A binder for this site on a VOC domain-containing protein faces a mixed chemical problem. Strands, loops and a stretch of helix place nonpolar side chains beside polar groups and exposed backbone, so the binder must fit the surface while compensating for any hydrogen bonds to water that it displaces.

Target sequence: MNIIVTSIFVQDQDKALDFYTNTLGFVKKHDVPSGAYRWITVVSPEAQEGTELLLEPNEHPAAKEYQKKLFADGIPVTMFGVPDIQEEYQRLINQGVRFTMKPTKTGDITIAVFDDTCGNLIQIIEQQ

Starting nanobody (VHH) sequence: EVQLVESGGGLVQPGGSLTLSCAASGFDLKNFKMAWYRQAPGKKRELVAGISKGGITKYMDSVKGRFTISRDNAKNSVYLQMNSLRAEDTAVYYCATSALLLPSGSFSESLMNLWGQGTLVTVSS

All structures and outcomes here are computed, so each verdict reflects a modelled interface rather than a laboratory measurement. Numbering is sequential along each chain, with no antibody scheme, and residues belong to the binder unless marked as the target's.

## Trial 1

What happens when the starting design takes Phe27 to Trp, Phe32 to Tyr, Leu101 to Asp and Leu114 to Phe?

Prediction: The variant underperforms in silico, and the starting design stays. Originally, in CDR1, Phe27 grazes target Thr104 and Lys105, while Phe32 rests on target Met101, Thr106 and Ile111. In CDR3, Leu101 lies against target Pro76, Ile111 and Gln123, and Leu114 meets target Gly107. The variant cannot be placed reliably. A charge in the largely nonpolar setting of Leu101 may be costly, but no substitution is isolated.

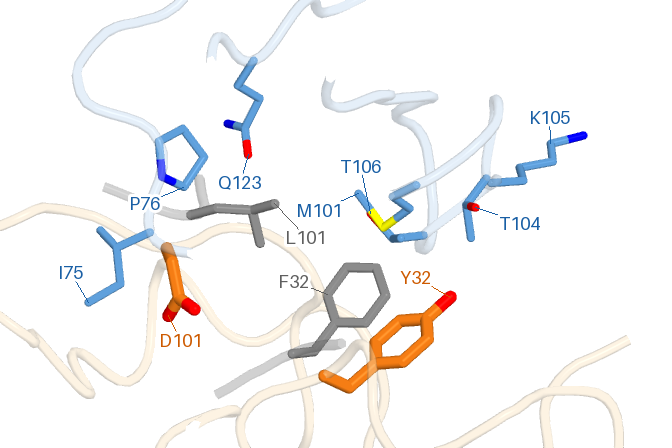
Leu101 to Asp and Phe32 to Tyr, with old side chains gray, new ones orange and target residues, including Pro76, Met101 and Gln123, blue. In every panel, a dashed line is a polar contact in that particular model; only those that persist from model to model count as bonds in the text.

## Trial 2

How does the design respond to Phe27 to Arg, Phe32 to Asp, Leu102 to Phe and Pro103 to Asp?

Prediction: The predicted effect is negative, and the set is dropped. Leu102 in CDR3 normally spans target Pro76 through Met79, whereas Pro103 has no consistent partner. Replacing both CDR1 rings with charged groups plausibly sacrifices their packing, though the new arrangement is too uncertain to confirm this.

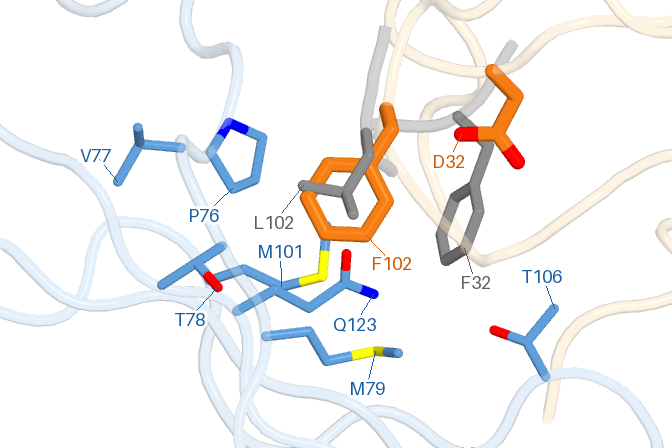
Leu102 to Phe and Phe32 to Asp, with target Pro76, Met79, Met101 and Thr106.

## Trial 3

What does Gly54 to Val in CDR2 do?

Prediction: It outperforms the starting design in silico and is kept. Glycine makes no lasting contact, but valine reaches target Asp73. Elsewhere, Ser104 gains contact with target Ile75, and framework Val2 loses target Thr106. A small branched side chain seems to cover surface that glycine leaves unused.

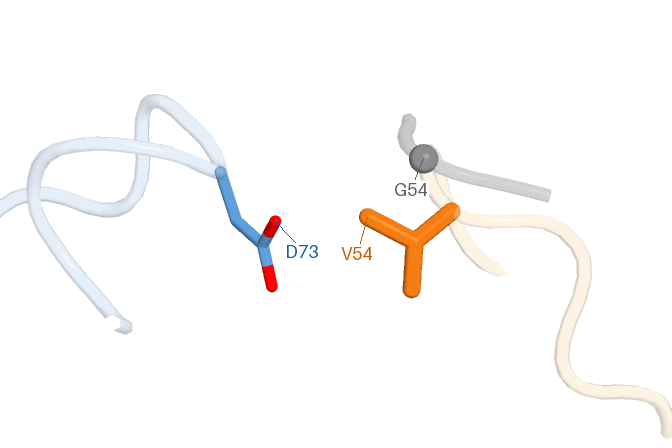
Gly54 to Val beside target Asp73.

## Trial 4

What follows from combining Asn31 to Tyr, Phe32 to Tyr, Lys53 to Asn and Ala99 to Leu?

Prediction: The predicted effect is strongly negative, so none is retained. Beforehand, Asn31 touches target Met101, Lys53 hydrogen-bonds to the backbone of target Asp73 and Gly74, and Ala99 in CDR3 sits against target Thr106, Ile109 and Ile111. No dependable complex emerges afterward. Added bulk at 31, 32 or 99 could crowd the interface.

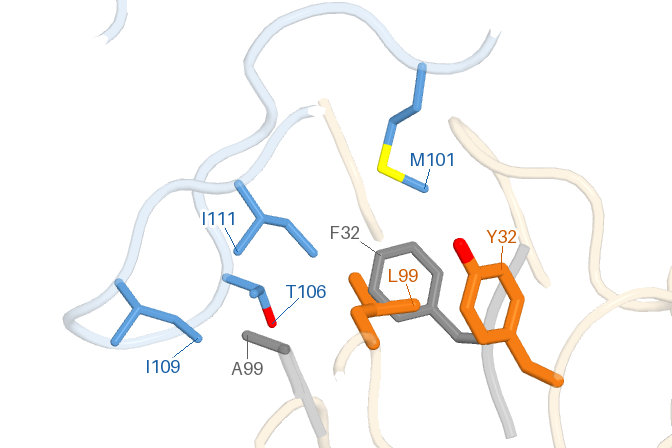
Ala99 to Leu and Phe32 to Tyr, with target Met101, Thr106, Ile109 and Ile111.

## Trial 5

How does Asn31 to Phe fare by itself?

Prediction: It underperforms the best design so far by a wide margin in silico and is discarded. The compact CDR1 amide lies against target Met101, while the phenylalanine variant has no well-defined placement. Aromatic rings often pair well with methionine, so the result suggests that size or polarity matters more here.

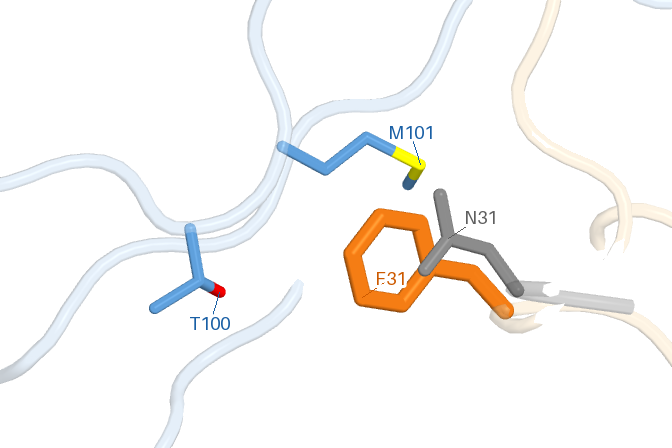
Asn31 to Phe near target Thr100 and Met101.

## Trial 6

What is the effect of Leu100 to Ile in CDR3?

Prediction: The predicted effect is strongly positive, and Ile100 joins Val54. Both isomers contact target Met79, but their neighbours change: Leu101 adds target Met101, and Pro103 settles against target Leu70 and Ile75 as Ser104 leaves the latter. Isoleucine branches closer to the backbone, which may favor a loop shape that fits these nonpolar residues.

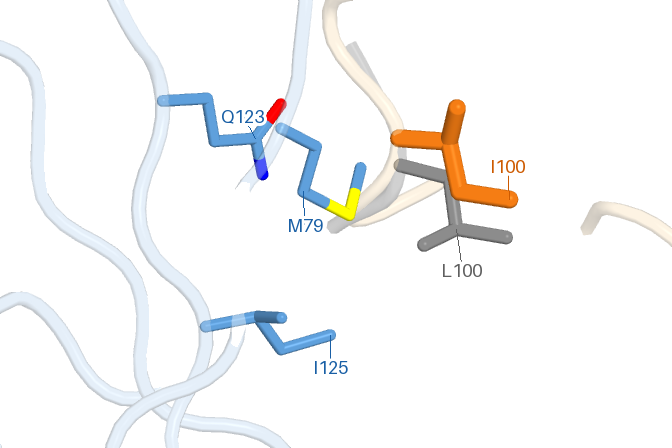
Leu100 to Ile, with target Met79, Gln123 and Ile125.

## Trial 7

Does Lys53 to Gly help or hurt?

Prediction: The variant underperforms in silico and is set aside. Lysine lies against target Gly74 and hydrogen-bonds to the backbone of target Asp73 and Gly74. Glycine keeps none of this, and Asn31 also loses target Met101. The cost may come from losing contacts with nothing in exchange, or from a more flexible CDR2.

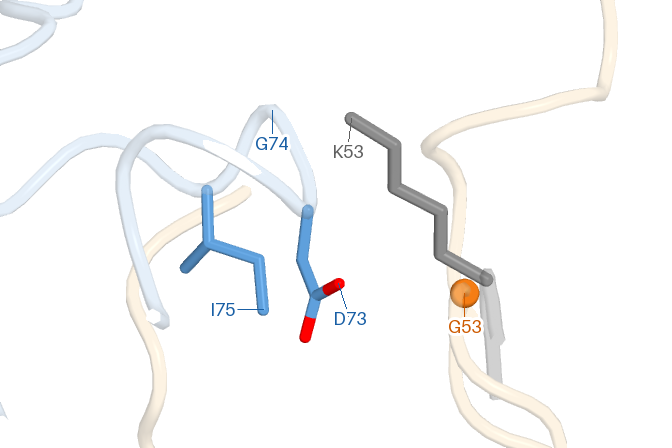
Lys53 to Gly beside target Asp73, Gly74 and Ile75.

## Trial 8

How does Asn31 to Ile compare with the best design so far?

Prediction: Its predicted effect is negative, so Asn31 stays. Isoleucine preserves the contact with target Met101, while Lys53 gains target Ile75 and Ala99 gains target Thr106. These contacts do not explain the decline. Taken with the phenylalanine result, it suggests that a small polar residue suits position 31.

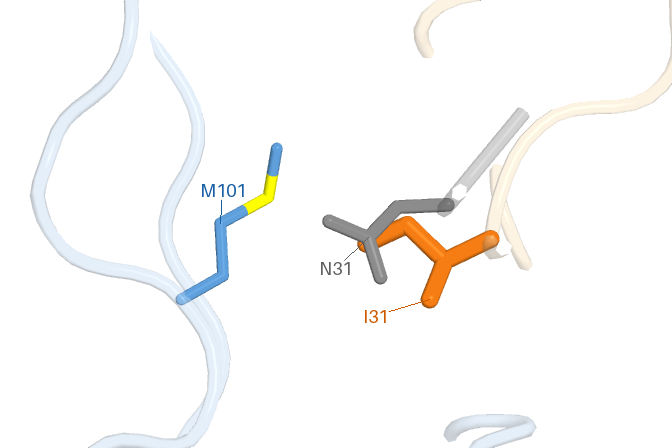
Asn31 to Ile next to target Met101.

## Trial 9

What results from Lys53 to Gly, Val54 to Leu, Pro103 to Phe and Glu109 to Pro?

Prediction: This set underperforms heavily in silico and is dropped. Leu54 still meets target Asp73, but Gly53 again lacks lysine's hydrogen bonds, Phe103 gives up proline's contacts with target Leu70 and Ile75, and Ala99 loses target Ile111. Binder position 109 has no regular partner in either form. Gly53 is unfavorable alone, but the further decline cannot be assigned to one substitution.

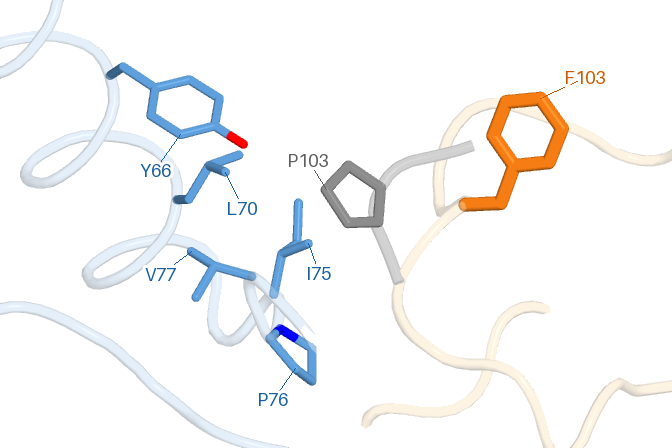
Pro103 to Phe, with target Tyr66, Leu70 and Ile75.

## Trial 10

Where do Asn31 to Tyr, Lys53 to Tyr, Val54 to Arg and Leu101 to Phe leave the design?

Prediction: The predicted effect is sharply negative, and the best design so far stands. There, Leu101 fits among target Pro76, Met101, Ile111 and Gln123, with its backbone hydrogen-bonded to that glutamine. The variant enlarges contact residues in all three CDRs and yields no trustworthy arrangement. Crowding is a reasonable guess, with its location unresolved.

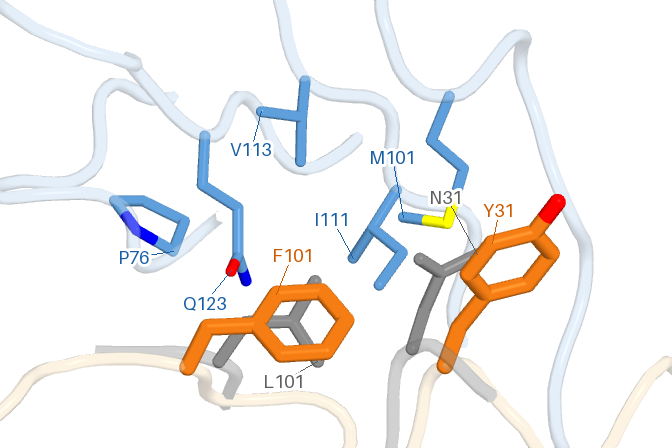
Leu101 to Phe and Asn31 to Tyr, with target Pro76, Met101, Ile111 and Gln123.

## Trial 11

What comes of Ser52 to Thr, Lys53 to Ser, Pro103 to Ala and Ser104 to Gly?

Prediction: Together they outperform the best design so far in silico, and all four carry forward. Ser53 lacks lysine's hydrogen bonds and only brushes target Ile75. Ala103 touches target Leu70 and Ile75 more lightly than proline, and Ala99 loses target Ile111. Positions 52 and 104 have no persistent contact before or after. The contacts leave the gain unexplained, although the loops may adopt less strained shapes.

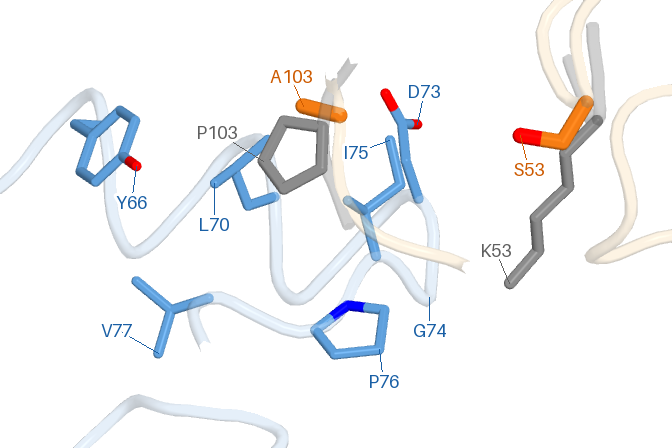
Pro103 to Ala and Lys53 to Ser, with target Leu70, Asp73, Gly74 and Ile75.

## Trial 12

How do Phe27 to Val, Asn31 to Glu, Phe32 to Ile and Leu101 to Val act together?

Prediction: Their predicted effect is large and negative, and none is kept. Before the change, Phe27 rests on target Thr104, while Asn31, Phe32 and Leu101 gather around target Met101. Afterward the binder's position is uncertain. The smaller hydrophobic residues may fall short of their partners, and the new charge could also contribute.

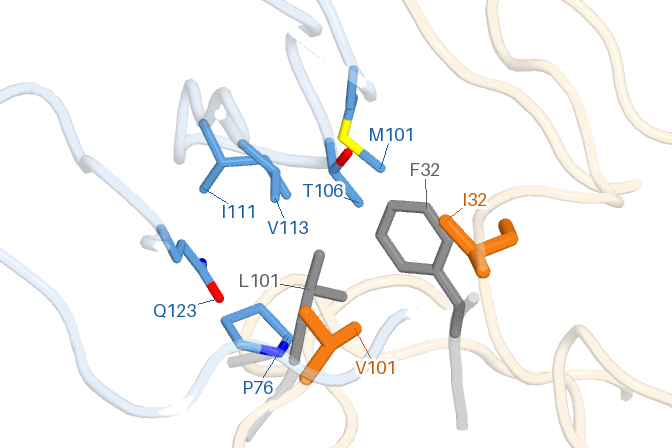
Leu101 to Val and Phe32 to Ile, with target Pro76, Met101, Thr106 and Ile111.

## Trial 13

What happens with Ser53 to Leu?

Prediction: Leucine underperforms serine in silico, so Ser53 remains. A glancing contact with target Ile75 becomes fuller packing, and Ala99 regains target Ile111. Nothing in these changes accounts for the decline, a reminder that extra hydrophobic contact need not improve a design.

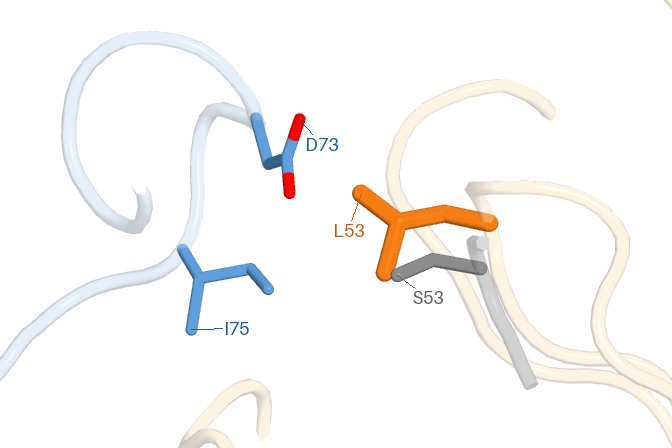
Ser53 to Leu near target Asp73 and Ile75.

## Trial 14

What is the outcome of Asn31 to Pro, Phe32 to Arg, Ile100 to Val and Leu102 to Phe?

Prediction: The combination greatly underperforms in silico and is discarded. Pro31 and Phe102 keep their predecessors' partners. Arg32 hydrogen-bonds to target Thr106 but loses the ring's packing against target Met101 and Ile111, and the shorter Val100 only skims target Met79 and Gln123. Asn113 loses a hydrogen bond to target Thr106, and Val2 leaves target Lys105. Thinner central packing may outweigh the contacts gained by Phe27 and Ala103.

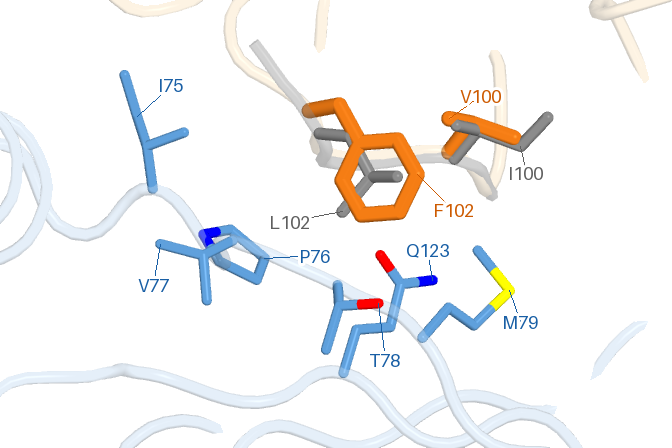
Leu102 to Phe and Ile100 to Val, with target Pro76, Thr78, Met79 and Gln123.

## Trial 15

How does the design fare with Asn31 to Leu, Val54 to Ile, Ala103 to Pro and Asn113 to Asp?

Prediction: The predicted effect is negative, and the set is not adopted. Leu31 adds target Gly74, Ile54 keeps target Asp73, and Pro103 restores closer contact with target Leu70 and Ile75. In CDR3, Asp113 still touches target Ile109 but loses asparagine's hydrogen bonds to target Thr106. Aspartate lacks the amide's donor group, a plausible cause that this trial does not isolate.

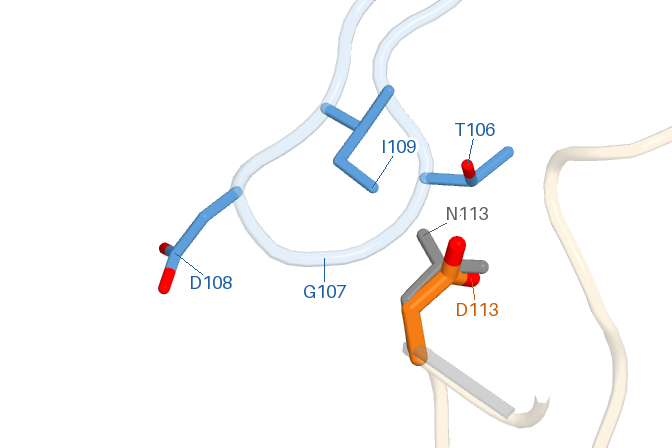
Asn113 to Asp, with target Thr106, Gly107, Asp108 and Ile109.

## Trial 16

What does Ala99 to Trp do on its own?

Prediction: It underperforms in silico, leaving Ala99 in place. Tryptophan retains alanine's contact with target Ile109 and its backbone hydrogen bond to target Gln123, and also reaches target Met79 and Ile125. However, Leu102 loses target Pro76, suggesting that the large ring shifts the rest of CDR3.

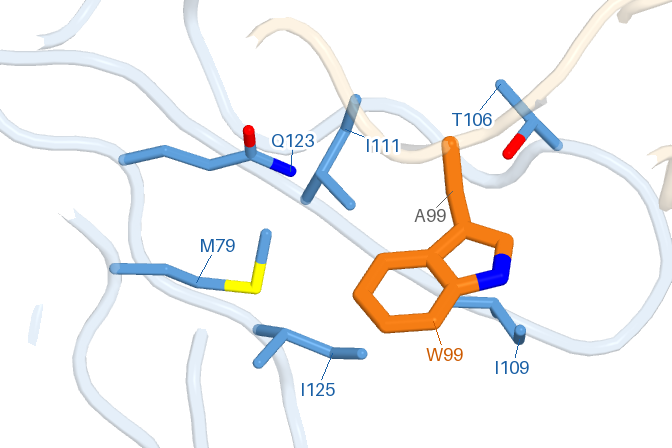
Ala99 to Trp, with target Met79, Ile109, Gln123 and Ile125.

## Trial 17

How does the design respond to Ala99 to Phe?

Prediction: The predicted effect is strongly negative, and alanine is retained. Phenylalanine keeps alanine's contacts and adds target Ile125, but Leu102 again parts from target Pro76. Bulk here probably disturbs the loop, although size alone cannot explain why phenylalanine fares worse than the larger tryptophan.

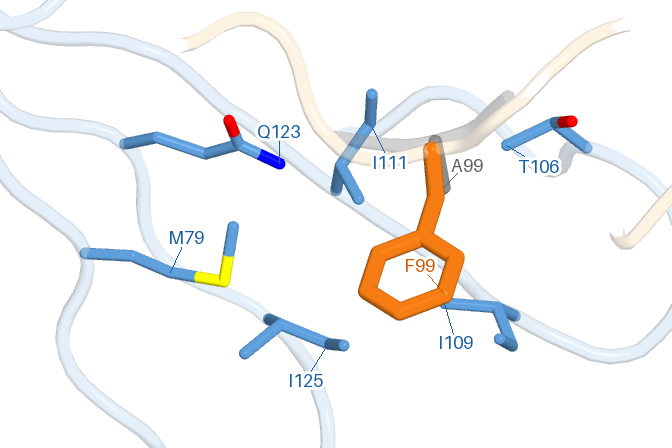
Ala99 to Phe, with target Ile109, Gln123 and Ile125.

## What this target wants

The overall best design comes from trial 11 and far outperforms the start in silico, with a confidently modelled interface. It carries Ser52 to Thr, Lys53 to Ser, Gly54 to Val, Leu100 to Ile, Pro103 to Ala and Ser104 to Gly.

Final sequence: EVQLVESGGGLVQPGGSLTLSCAASGFDLKNFKMAWYRQAPGKKRELVAGITSVGITKYMDSVKGRFTISRDNAKNSVYLQMNSLRAEDTAVYYCATSAILLAGGSFSESLMNLWGQGTLVTVSS

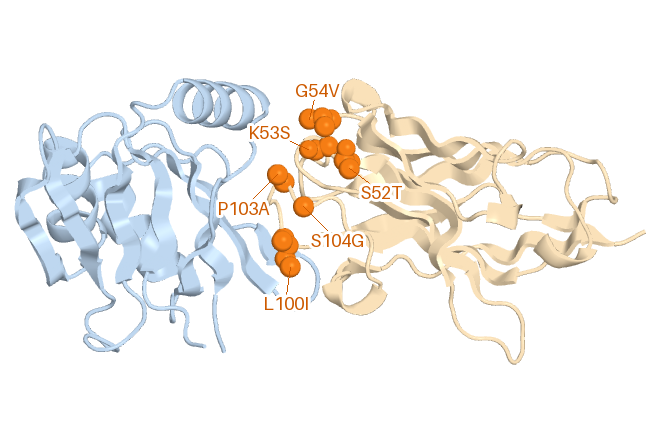
The whole final complex, with the target pale blue, the binder pale orange and side chains that differ from the start as orange spheres.

The predictions favor a closely fitted aliphatic stretch in CDR3: a small Ala99 against target Ile109, a branched Ile100 on target Met79, Leu101 among target Pro76, Met101 and Ile111, and Leu102 along target Pro76, Thr78 and Met79. Hydrogen bonds accompany this packing, from the backbone of Ala99 and Leu101 to target Gln123, and from the neutral amide of Asn113 to target Thr106.

Around that core, they favor a compact polar Asn31 and an aromatic Phe32 beside target Met101, and Val54 against target Asp73. Serine suits position 53 in the company of Thr52, Ala103 and Gly104. Single substitutions support the preferences at 31, 53, 54, 99 and 100, while the others rest on contacts and grouped changes.

The predictions disfavor aromatic rings at 99, larger hydrophobic residues at 31, and glycine or leucine at 53. Less certainly, they also argue against charge at 32, 101 or 113, and against resizing the nonpolar side chains that already fit at 100 to 102.